Substitutions in a minibinder against the Lj965 prophage protein

The target is the Lj965 prophage protein: MNFLSEQDNKKMIKKAGEFLEGDFHVIINYSGMPLVNLSSPLLDPTGVSGSANVNRAEKTFAHDIDQMGTVQACRSCVKAVVETINSCTDTEHKPLRTILFRRYIKGDFDLWIYQDLNMSRSKYTRLRKQALLEFAQRSESYGQKYDTKGLMPSFS

The starting minibinder is: SAVEEIKDRIEAGEVDYESTEALLAEYKEKDPERYGEPIARAEAAEDPEEIIAIMSAAMQKVAADPGDEDPDDITMNLQVLLLLMVMLLMEKQQ

Co-folded model of the target and the binder:
């Protein structure tokens, strides 16, 4: 893409990764959506963290965004994220959707993913960065499709 | 179970391991508060699920606030250390 620099791409990748690893997990918990509904032709993502620290983070996050529409906004954000992931490239040589789903929805370790996909750690790391970039690029459309109340940030 | 899956995956992925003892020492010195403390707690754990929880929390902090470091390499190295510590605990309990 001639209209994005490598530094802009690195910024988008970093922001997308930070969101998917951080706030997104809290948003899923507040959405009240069973994870099985997030992965309909995909496997059930039962890897939700269940520590007491997760519950404390939820309480703090809810206080900061407390309003009657908070659960609905979280559900919209989860739908936007899942649809963005499902829109990403998923071919034998570029299984970007699979990488995003396994890593950020199922919560599998990177090691498991690249071993199962029969690729080296180096190739996997490059493809995961490409997957985060495609996710960030596509996310604007799905963020506008659903009223996320700003829970789904701009990655640009 | 999560423990059994970890054991199976360690056996499948052994060819990708670097020297784990050197890596463990490196991360204890690299940032004692950020990595050394979670590693020490994980080494003292008596339950594989506790090791997984401690090290997963450390990896989440790296991903959420990587600073100037490349979080991909750090996260994957912490995954290797997690697997090593679970494996060592299971061998000790046999």
């Amino acid at each position: 893409m001639n209209f994005l620099s490598e530094q802009d791409n690195k910024k988008m990748i970093k922001k997308a990764g930070e969101f998917l690893e951080g706030d997104f997990h809290v948003i899923i918990n507040y959405s009240g959506m069973p994870l099985v509904n997030l992965s309909s032709p995909l496997l059930d993502p039962t890897g939700v963290s269940g520590s007491a620290n997760v519950n404390r983070a939820e309480k703090t996050f809810a206080h900061d965004i407390d309003q009657m529409g908070t659960v609905q906004a979280c559900r919209s954000c989860v739908k936007a994220v899942v649809e963005t992931i499902n829109s990403c490239t998923d071919t034998e040589h570029k299984p970007l959707r699979t990488i995003l789903f396994r890593r950020y929805i199922k919560g599998d370790f990177d090691l498991w993913i690249y071993q199962d996909l029969n690729m080296s750690r180096s190739k996997y790391t490059r493809l995961r960065k490409q997957a985060l970039l495609e996710f960030a690029q596509r996310s604007e459309s799905y963020g506008q499709k659903y009223d996320t109340k700003g829970l789904m940030p701009s990655f640009s | 179970s999560a423990v059994e899956e970890i054991k199976d995956r360690i056996e499948a992925g052994e060819v990708d391991y670097e020297s784990t003892e050197a890596l463990l020492a490196e991360y204890k010195e690299k940032d004692p508060e950020r990595y050394g403390e979670p590693i020490a707690r994980a080494e003292a754990a008596e339950d594989p699920e506790e090791i997984i929880a401690i090290m997963s929390a450390a990896m989440q902090k790296v991903a959420a606030d990587p600073g100037d470091e490349d979080p991909d390499d750090i996260t994957m190295n912490l995954q290797v250390l997690l697997l090593l510590m679970v494996m060592l605990l299971m061998e000790k309990q046999q």

All structures and binding effects described here are computed predictions, and none has been tested by experiment.

1. Is the binder's double substitution Asp73Arg and Asn77Glu good or bad for binding? Very bad, the prediction says. In the starting design, both of these helix 5 residues hold the target's Arg121: Asp73 through a salt bridge and a backbone hydrogen bond, Asn77 through a hydrogen bond. The variant cannot be placed reliably on the target. An arginine facing an arginine suggests charge repulsion, though either substitution could contribute. The starting design remains the template, the best design so far, on which the next variant is built.

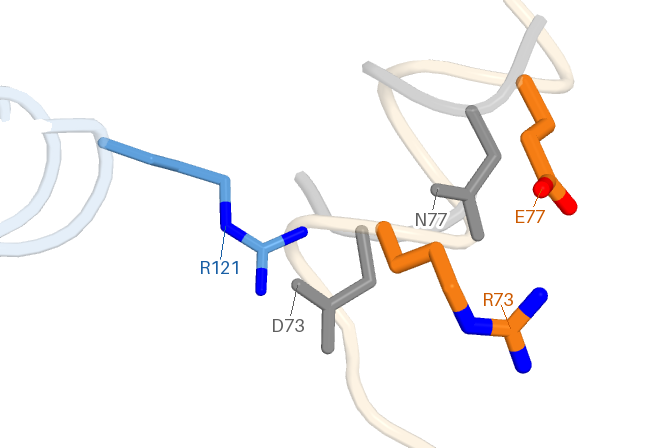
Asp73Arg and Asn77Glu beside target Arg121, with old side chains in gray, new ones in orange and target residues in blue. In every panel, a dashed line is a polar contact in that particular model; the discussion ignores those that don't recur across predictions.

2. Would you keep the Arg9Tyr variant or drop it? Drop it; predicted binding suffers. Arg9, in the binder's helix 1, lies against target Trp112 and forms a salt bridge with target Asp116, despite the like charge of target Arg102 nearby. With tyrosine, no dependable binding arrangement emerges. Losing the salt bridge probably costs more than relieving the repulsion returns.

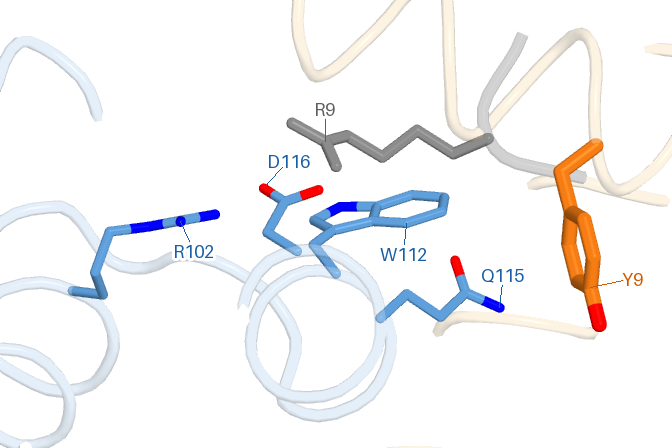
Arg9Tyr laid onto the template's pose, with target Arg102, Trp112, Gln115 and Asp116.

3. Does predicted binding rise after Tyr17Glu? No, it falls steeply, and the template stands. Tyr17, in the binder's helix 2, has no consistent contact with the target, yet the variant's position on the target becomes uncertain. The contacts do not explain this loss.

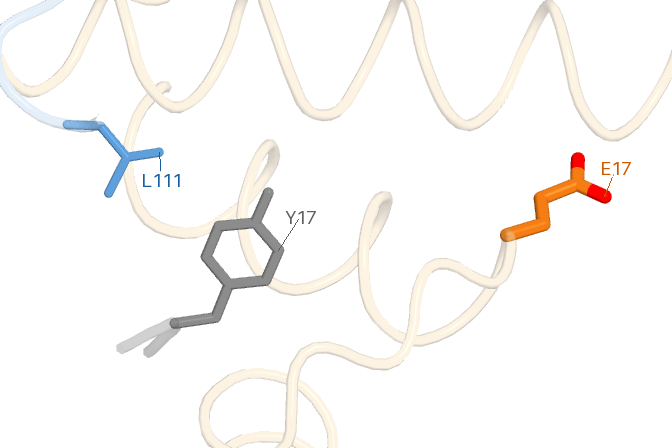
Tyr17Glu laid onto the template's pose, with target Leu111.

4. Are Ile6Trp and Leu83Met together good or bad for binding? Neither, by prediction, and they are not carried forward. In helix 1, binder Ile6 touches target Trp112, while tryptophan also reaches the target's Phe109 and Leu111. In helix 5, binder Leu83 only grazes this patch, while methionine rests against Leu111. The binder also shifts, and its Tyr27 gains a hydrogen bond to target Arg121. Broader contact need not make a better design.

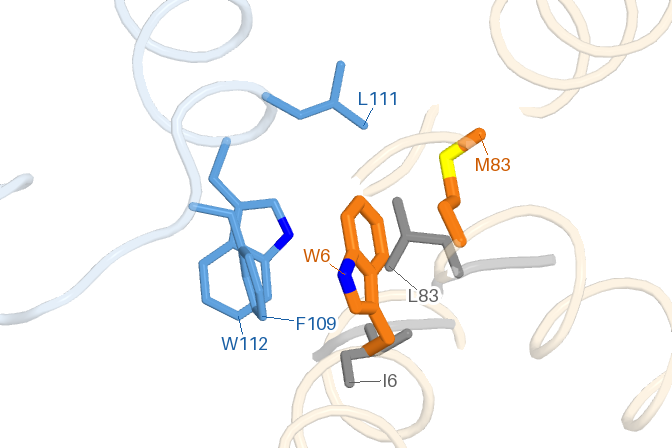
Ile6Trp and Leu83Met with target Phe109, Leu111 and Trp112.

5. Would you keep the Ala12Asn variant or drop it? Either way; predicted binding hardly shifts. Neither alanine nor asparagine at this helix 1 position of the binder makes lasting contact with the target, which probably explains the indifference. The template retains Ala12.

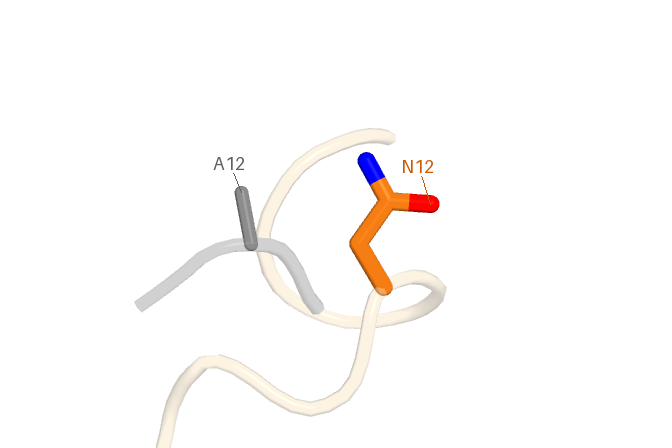
Ala12Asn, with the earlier binder laid onto the variant's pose and no target residue near enough to draw.

6. Does predicted binding rise after Tyr27Leu? Yes, it rises, and this variant becomes the template. Neither side chain at this helix 2 position steadily touches the target, but the binder settles differently. Its Val15 now meets target Trp112, and its Asp16 lies against target Gln115 and hydrogen-bonds to it through the backbone. Meanwhile, binder Asp72 leaves target Thr125, and binder Gln79 loses a hydrogen bond to target Asp110. The benefit appears indirect: perhaps the smaller leucine allows a fit that brings the loop before helix 2 against the target.

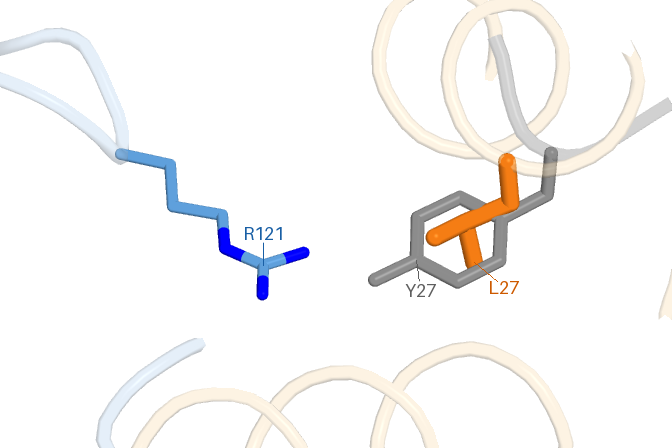
Tyr27Leu with target Arg121, the earlier binder laid onto the variant's pose.

7. Are Tyr17Pro and Leu23Asp together good or bad for binding? Very good, in the model, and both enter the template. In helix 2, binder Leu23 rests against target Arg121, whereas aspartate sits against target Tyr114 and hydrogen-bonds to it. A carboxylate is a natural partner for a tyrosine hydroxyl. Binder Gln79 also gains packing against target Leu111. Pro17, like the tyrosine it replaces, has no regular partner on the target, though it may stiffen the start of the helix. The new hydrogen bond is an appealing explanation, but the credit cannot be divided between the substitutions.

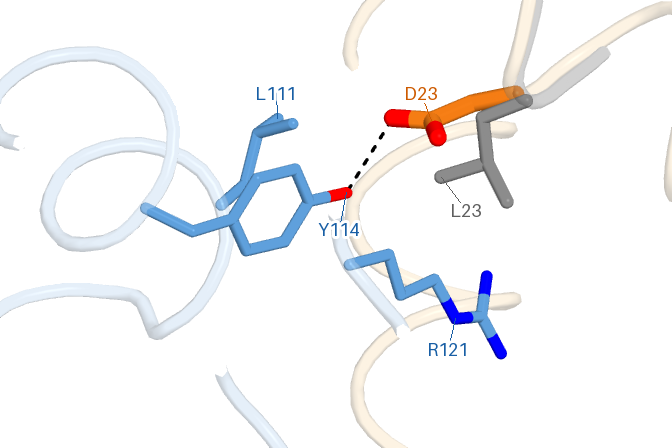
Leu23Asp with target Leu111, Tyr114 and Arg121, the earlier binder laid onto the variant's pose.

8. Would you keep the Asp23Ile variant or drop it? Drop it; predicted binding suffers badly. Isoleucine's side chain cannot make the hydrogen bond that binder Asp23 forms with target Tyr114, and the complex no longer takes a well-defined arrangement. Since the binder still has Pro17, position 23 matters in its own right, probably because this spot favors a polar partner.

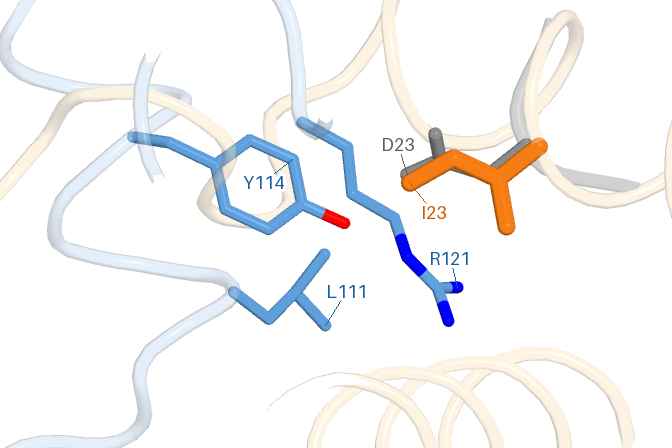
Asp23Ile laid onto the template's pose, with target Leu111, Tyr114 and Arg121.

9. Does predicted binding rise after Asp72Trp? No, it stays about flat. Binder Asp72, in helix 5, forms a salt bridge with target Arg128 but sits near the negative charge of target Glu21. Tryptophan instead spreads across the target's Ile13, Arg128, Lys129 and Leu132, while binder Asp70 loses its salt bridge to Lys129. Added packing and relieved repulsion may roughly offset the lost charge pairs. The template keeps Asp72.

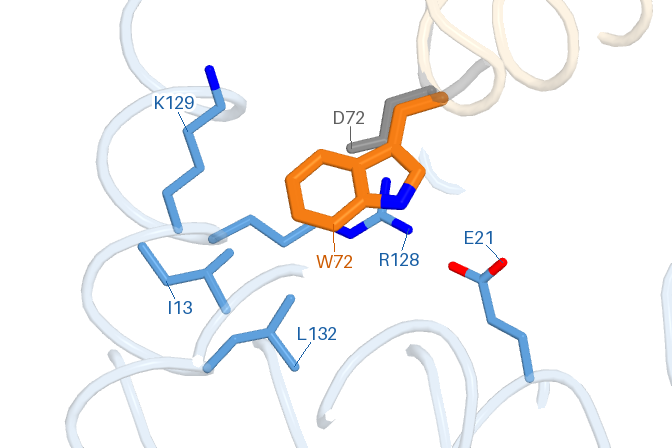
Asp72Trp with target Ile13, Glu21, Arg128, Lys129 and Leu132.

10. Are Arg9Phe and Asp23Ile together good or bad for binding? Very bad, as computed, so both are left behind. These nonpolar side chains can supply neither binder Arg9's salt bridge to target Asp116 nor binder Asp23's hydrogen bond to target Tyr114, and the variant finds no trustworthy placement. Asp23Ile alone already causes a large loss, so we learn little about the phenylalanine.

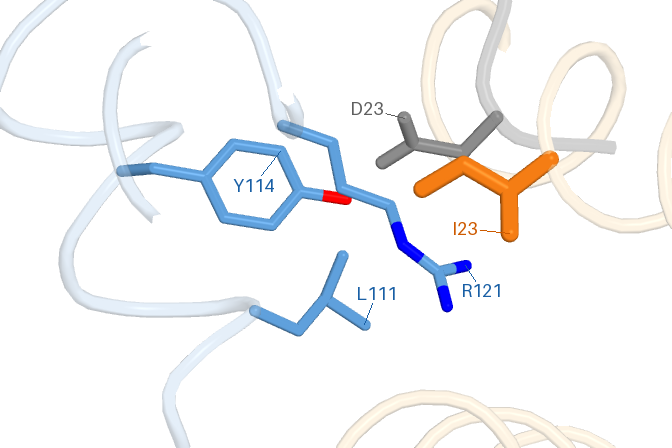
Asp23Ile with target Leu111, Tyr114 and Arg121.

11. Would you keep the variant with Ser19Gly and Glu91Met or drop it? Either way; expected binding is much the same. Binder Ser19, in helix 2, leans on target Gln115, which glycine only brushes. Binder position 91, in helix 5, has no persistent target contact with either side chain. Neither original residue seems essential, and the template is unchanged.

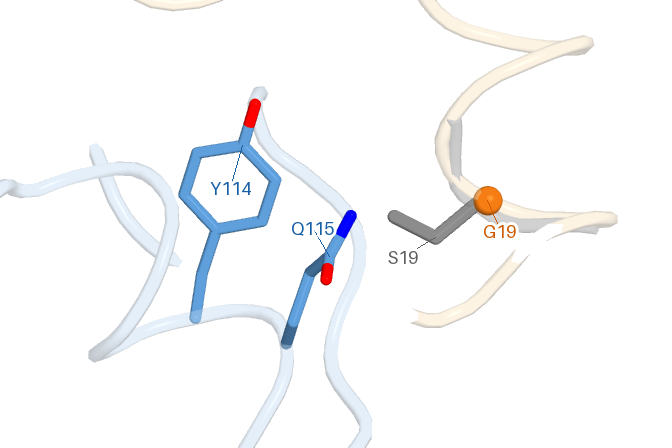
Ser19Gly with target Tyr114 and Gln115.

12. Does predicted binding rise after Ile6Thr? Yes, it rises, and Thr6 joins the template. Binder Ile6 touches the target's Phe109 and Trp112, while the smaller, more polar threonine keeps only Trp112. The contacts offer no clear reason for the gain. Recall, though, that tryptophan here, alongside Leu83Met on an earlier template, brings no benefit, so this position does not seem to reward bulk.

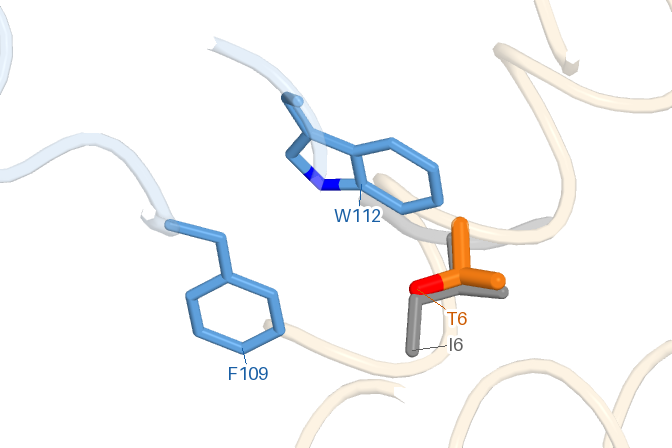
Ile6Thr with target Phe109 and Trp112.

13. Is Gln79Trp good or bad for binding? It is predicted to be very bad, and Gln79 stays. This glutamine in the binder's helix 5 nestles against target Phe109 and Leu111 while hydrogen-bonding to the backbone of target Asp110 and Leu111. Tryptophan preserves the packing but loses those bonds. Elsewhere, binder Glu5 moves away from target Asp108 and takes over from binder Ala2 in touching Phe109, and binder Met76 parts from target Tyr124. The likely lesson is that this stretch of target backbone needs a polar partner, for which a large ring is a poor substitute.

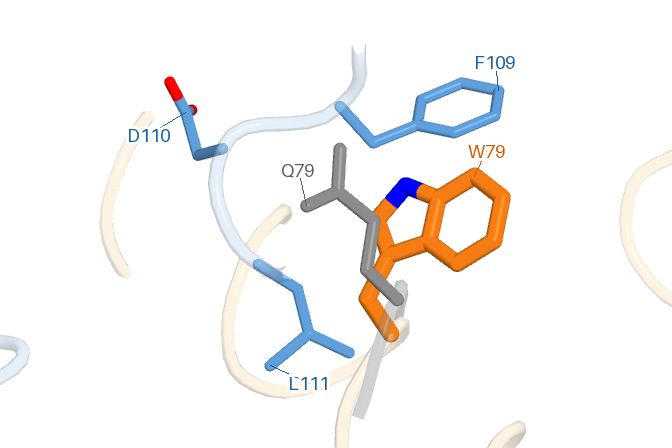
Gln79Trp with target Phe109, Asp110 and Leu111.

14. Would you keep the variant with Asp23Glu and Asn77Pro or drop it? Drop it; modeled binding suffers severely. In the template, binder Asp23 hydrogen-bonds to target Tyr114 and binder Asn77 to target Arg121, while the variant has no reliable fit. Glutamate keeps the charge but may reach too far. Proline removes the side-chain amide and may distort helix 5. Either or both could be responsible.

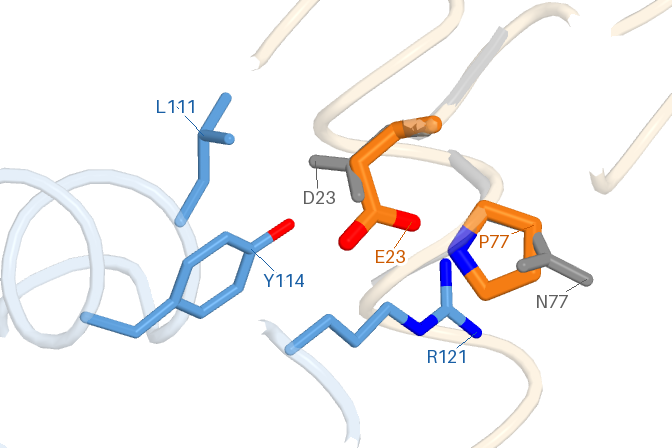
Asp23Glu and Asn77Pro laid onto the template's pose, with target Leu111, Tyr114 and Arg121.

15. Does predicted binding rise after Glu5Leu and Arg9Ile? No, it falls sharply, and neither is adopted. In helix 1, binder Glu5 sits near the like-charged target Asp108, whereas leucine has no stable contact. Binder Ile9 still touches target Trp112 and avoids the charge conflict with target Arg102, but the salt bridge to target Asp116 is gone. This pair does not isolate the cause, yet every variant lacking Arg9 fares worse, which suggests that the bridge matters.

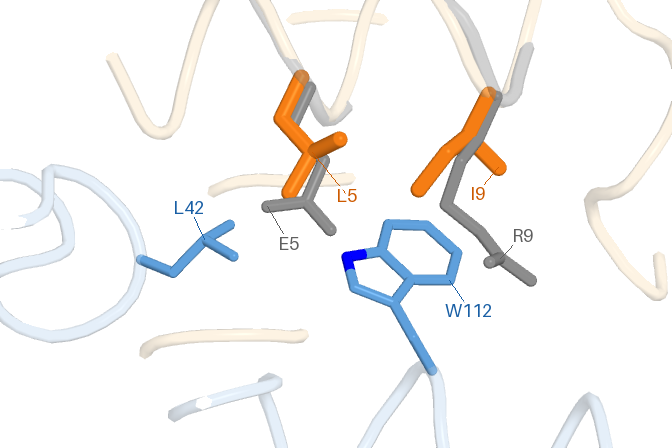
Glu5Leu and Arg9Ile with target Leu42 and Trp112, the earlier binder laid onto the variant's pose.

16. Are Glu14Asp and Asp16Lys together good or bad for binding? Neither, according to the prediction, so the template stands. Both lie in the binder's loop before helix 2. Glu14 skims target Gln115 and Asp116, and aspartate skims only Gln115. Binder Lys16 preserves Asp16's packing and backbone hydrogen bond with Gln115, and adds hydrogen bonds to that residue's backbone and to target Asn118. The charge reversal may be tolerated because a bond made by the backbone can survive a change of side chain.

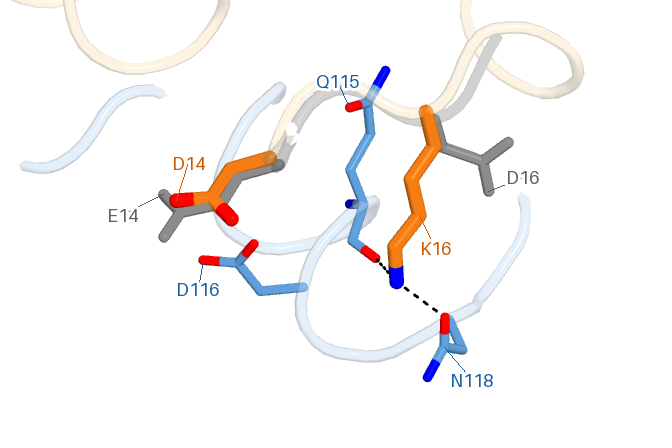
Glu14Asp and Asp16Lys with target Gln115, Asp116 and Asn118.

The best design overall is variant 12, which carries Ile6Thr, Tyr17Pro, Leu23Asp and Tyr27Leu. It is predicted to bind far better than the start, with a confidently modeled interface. Its sequence is: SAVEETKDRIEAGEVDPESTEADLAELKEKDPERYGEPIARAEAAEDPEEIIAIMSAAMQKVAADPGDEDPDDITMNLQVLLLLMVMLLMEKQQ

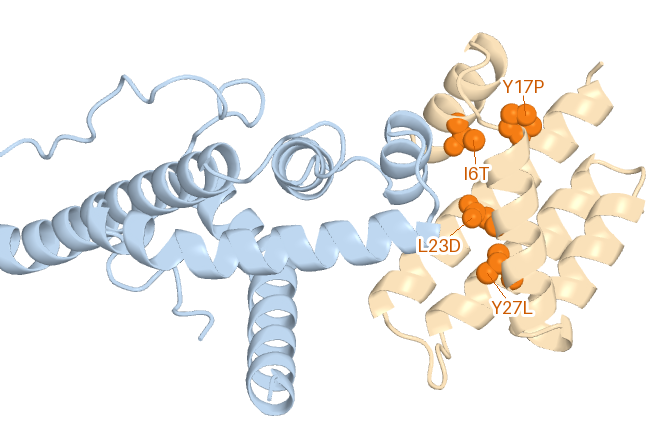
The whole final complex, with the target in pale blue, the binder in pale orange and side chains that differ from the start as orange spheres.

So what does this target want from a binder? The predictions favor well-placed polar partners around the target's hydrophobic Phe109, Leu111 and Trp112. Single substitutions make the clearest case for three binder residues: an arginine at 9 to pair with target Asp116, an aspartate at 23 to hydrogen-bond with target Tyr114, and a glutamine at 79 to meet the backbone of target Asp110 and Leu111. The binder's acidic Asp73 and polar Asn77 also appear to suit target Arg121, although they are changed only in double substitutions.

Around these, the favored binder has a small threonine at 6 against target Trp112, nonpolar Leu82 and Leu83 on the hydrophobic patch, and Met76 reaching target Tyr124. Its Leu27 seems to help indirectly, and its Pro17 is supported only in company with Asp23. The predictions argue against replacing the key polar residues with hydrophobic or aromatic ones, and against glutamate at binder position 17. Less directly, they warn against a positive charge facing target Arg121 or a proline within helix 5. Extra bulk at binder positions 6 and 72 widens the contact without any predicted gain in binding.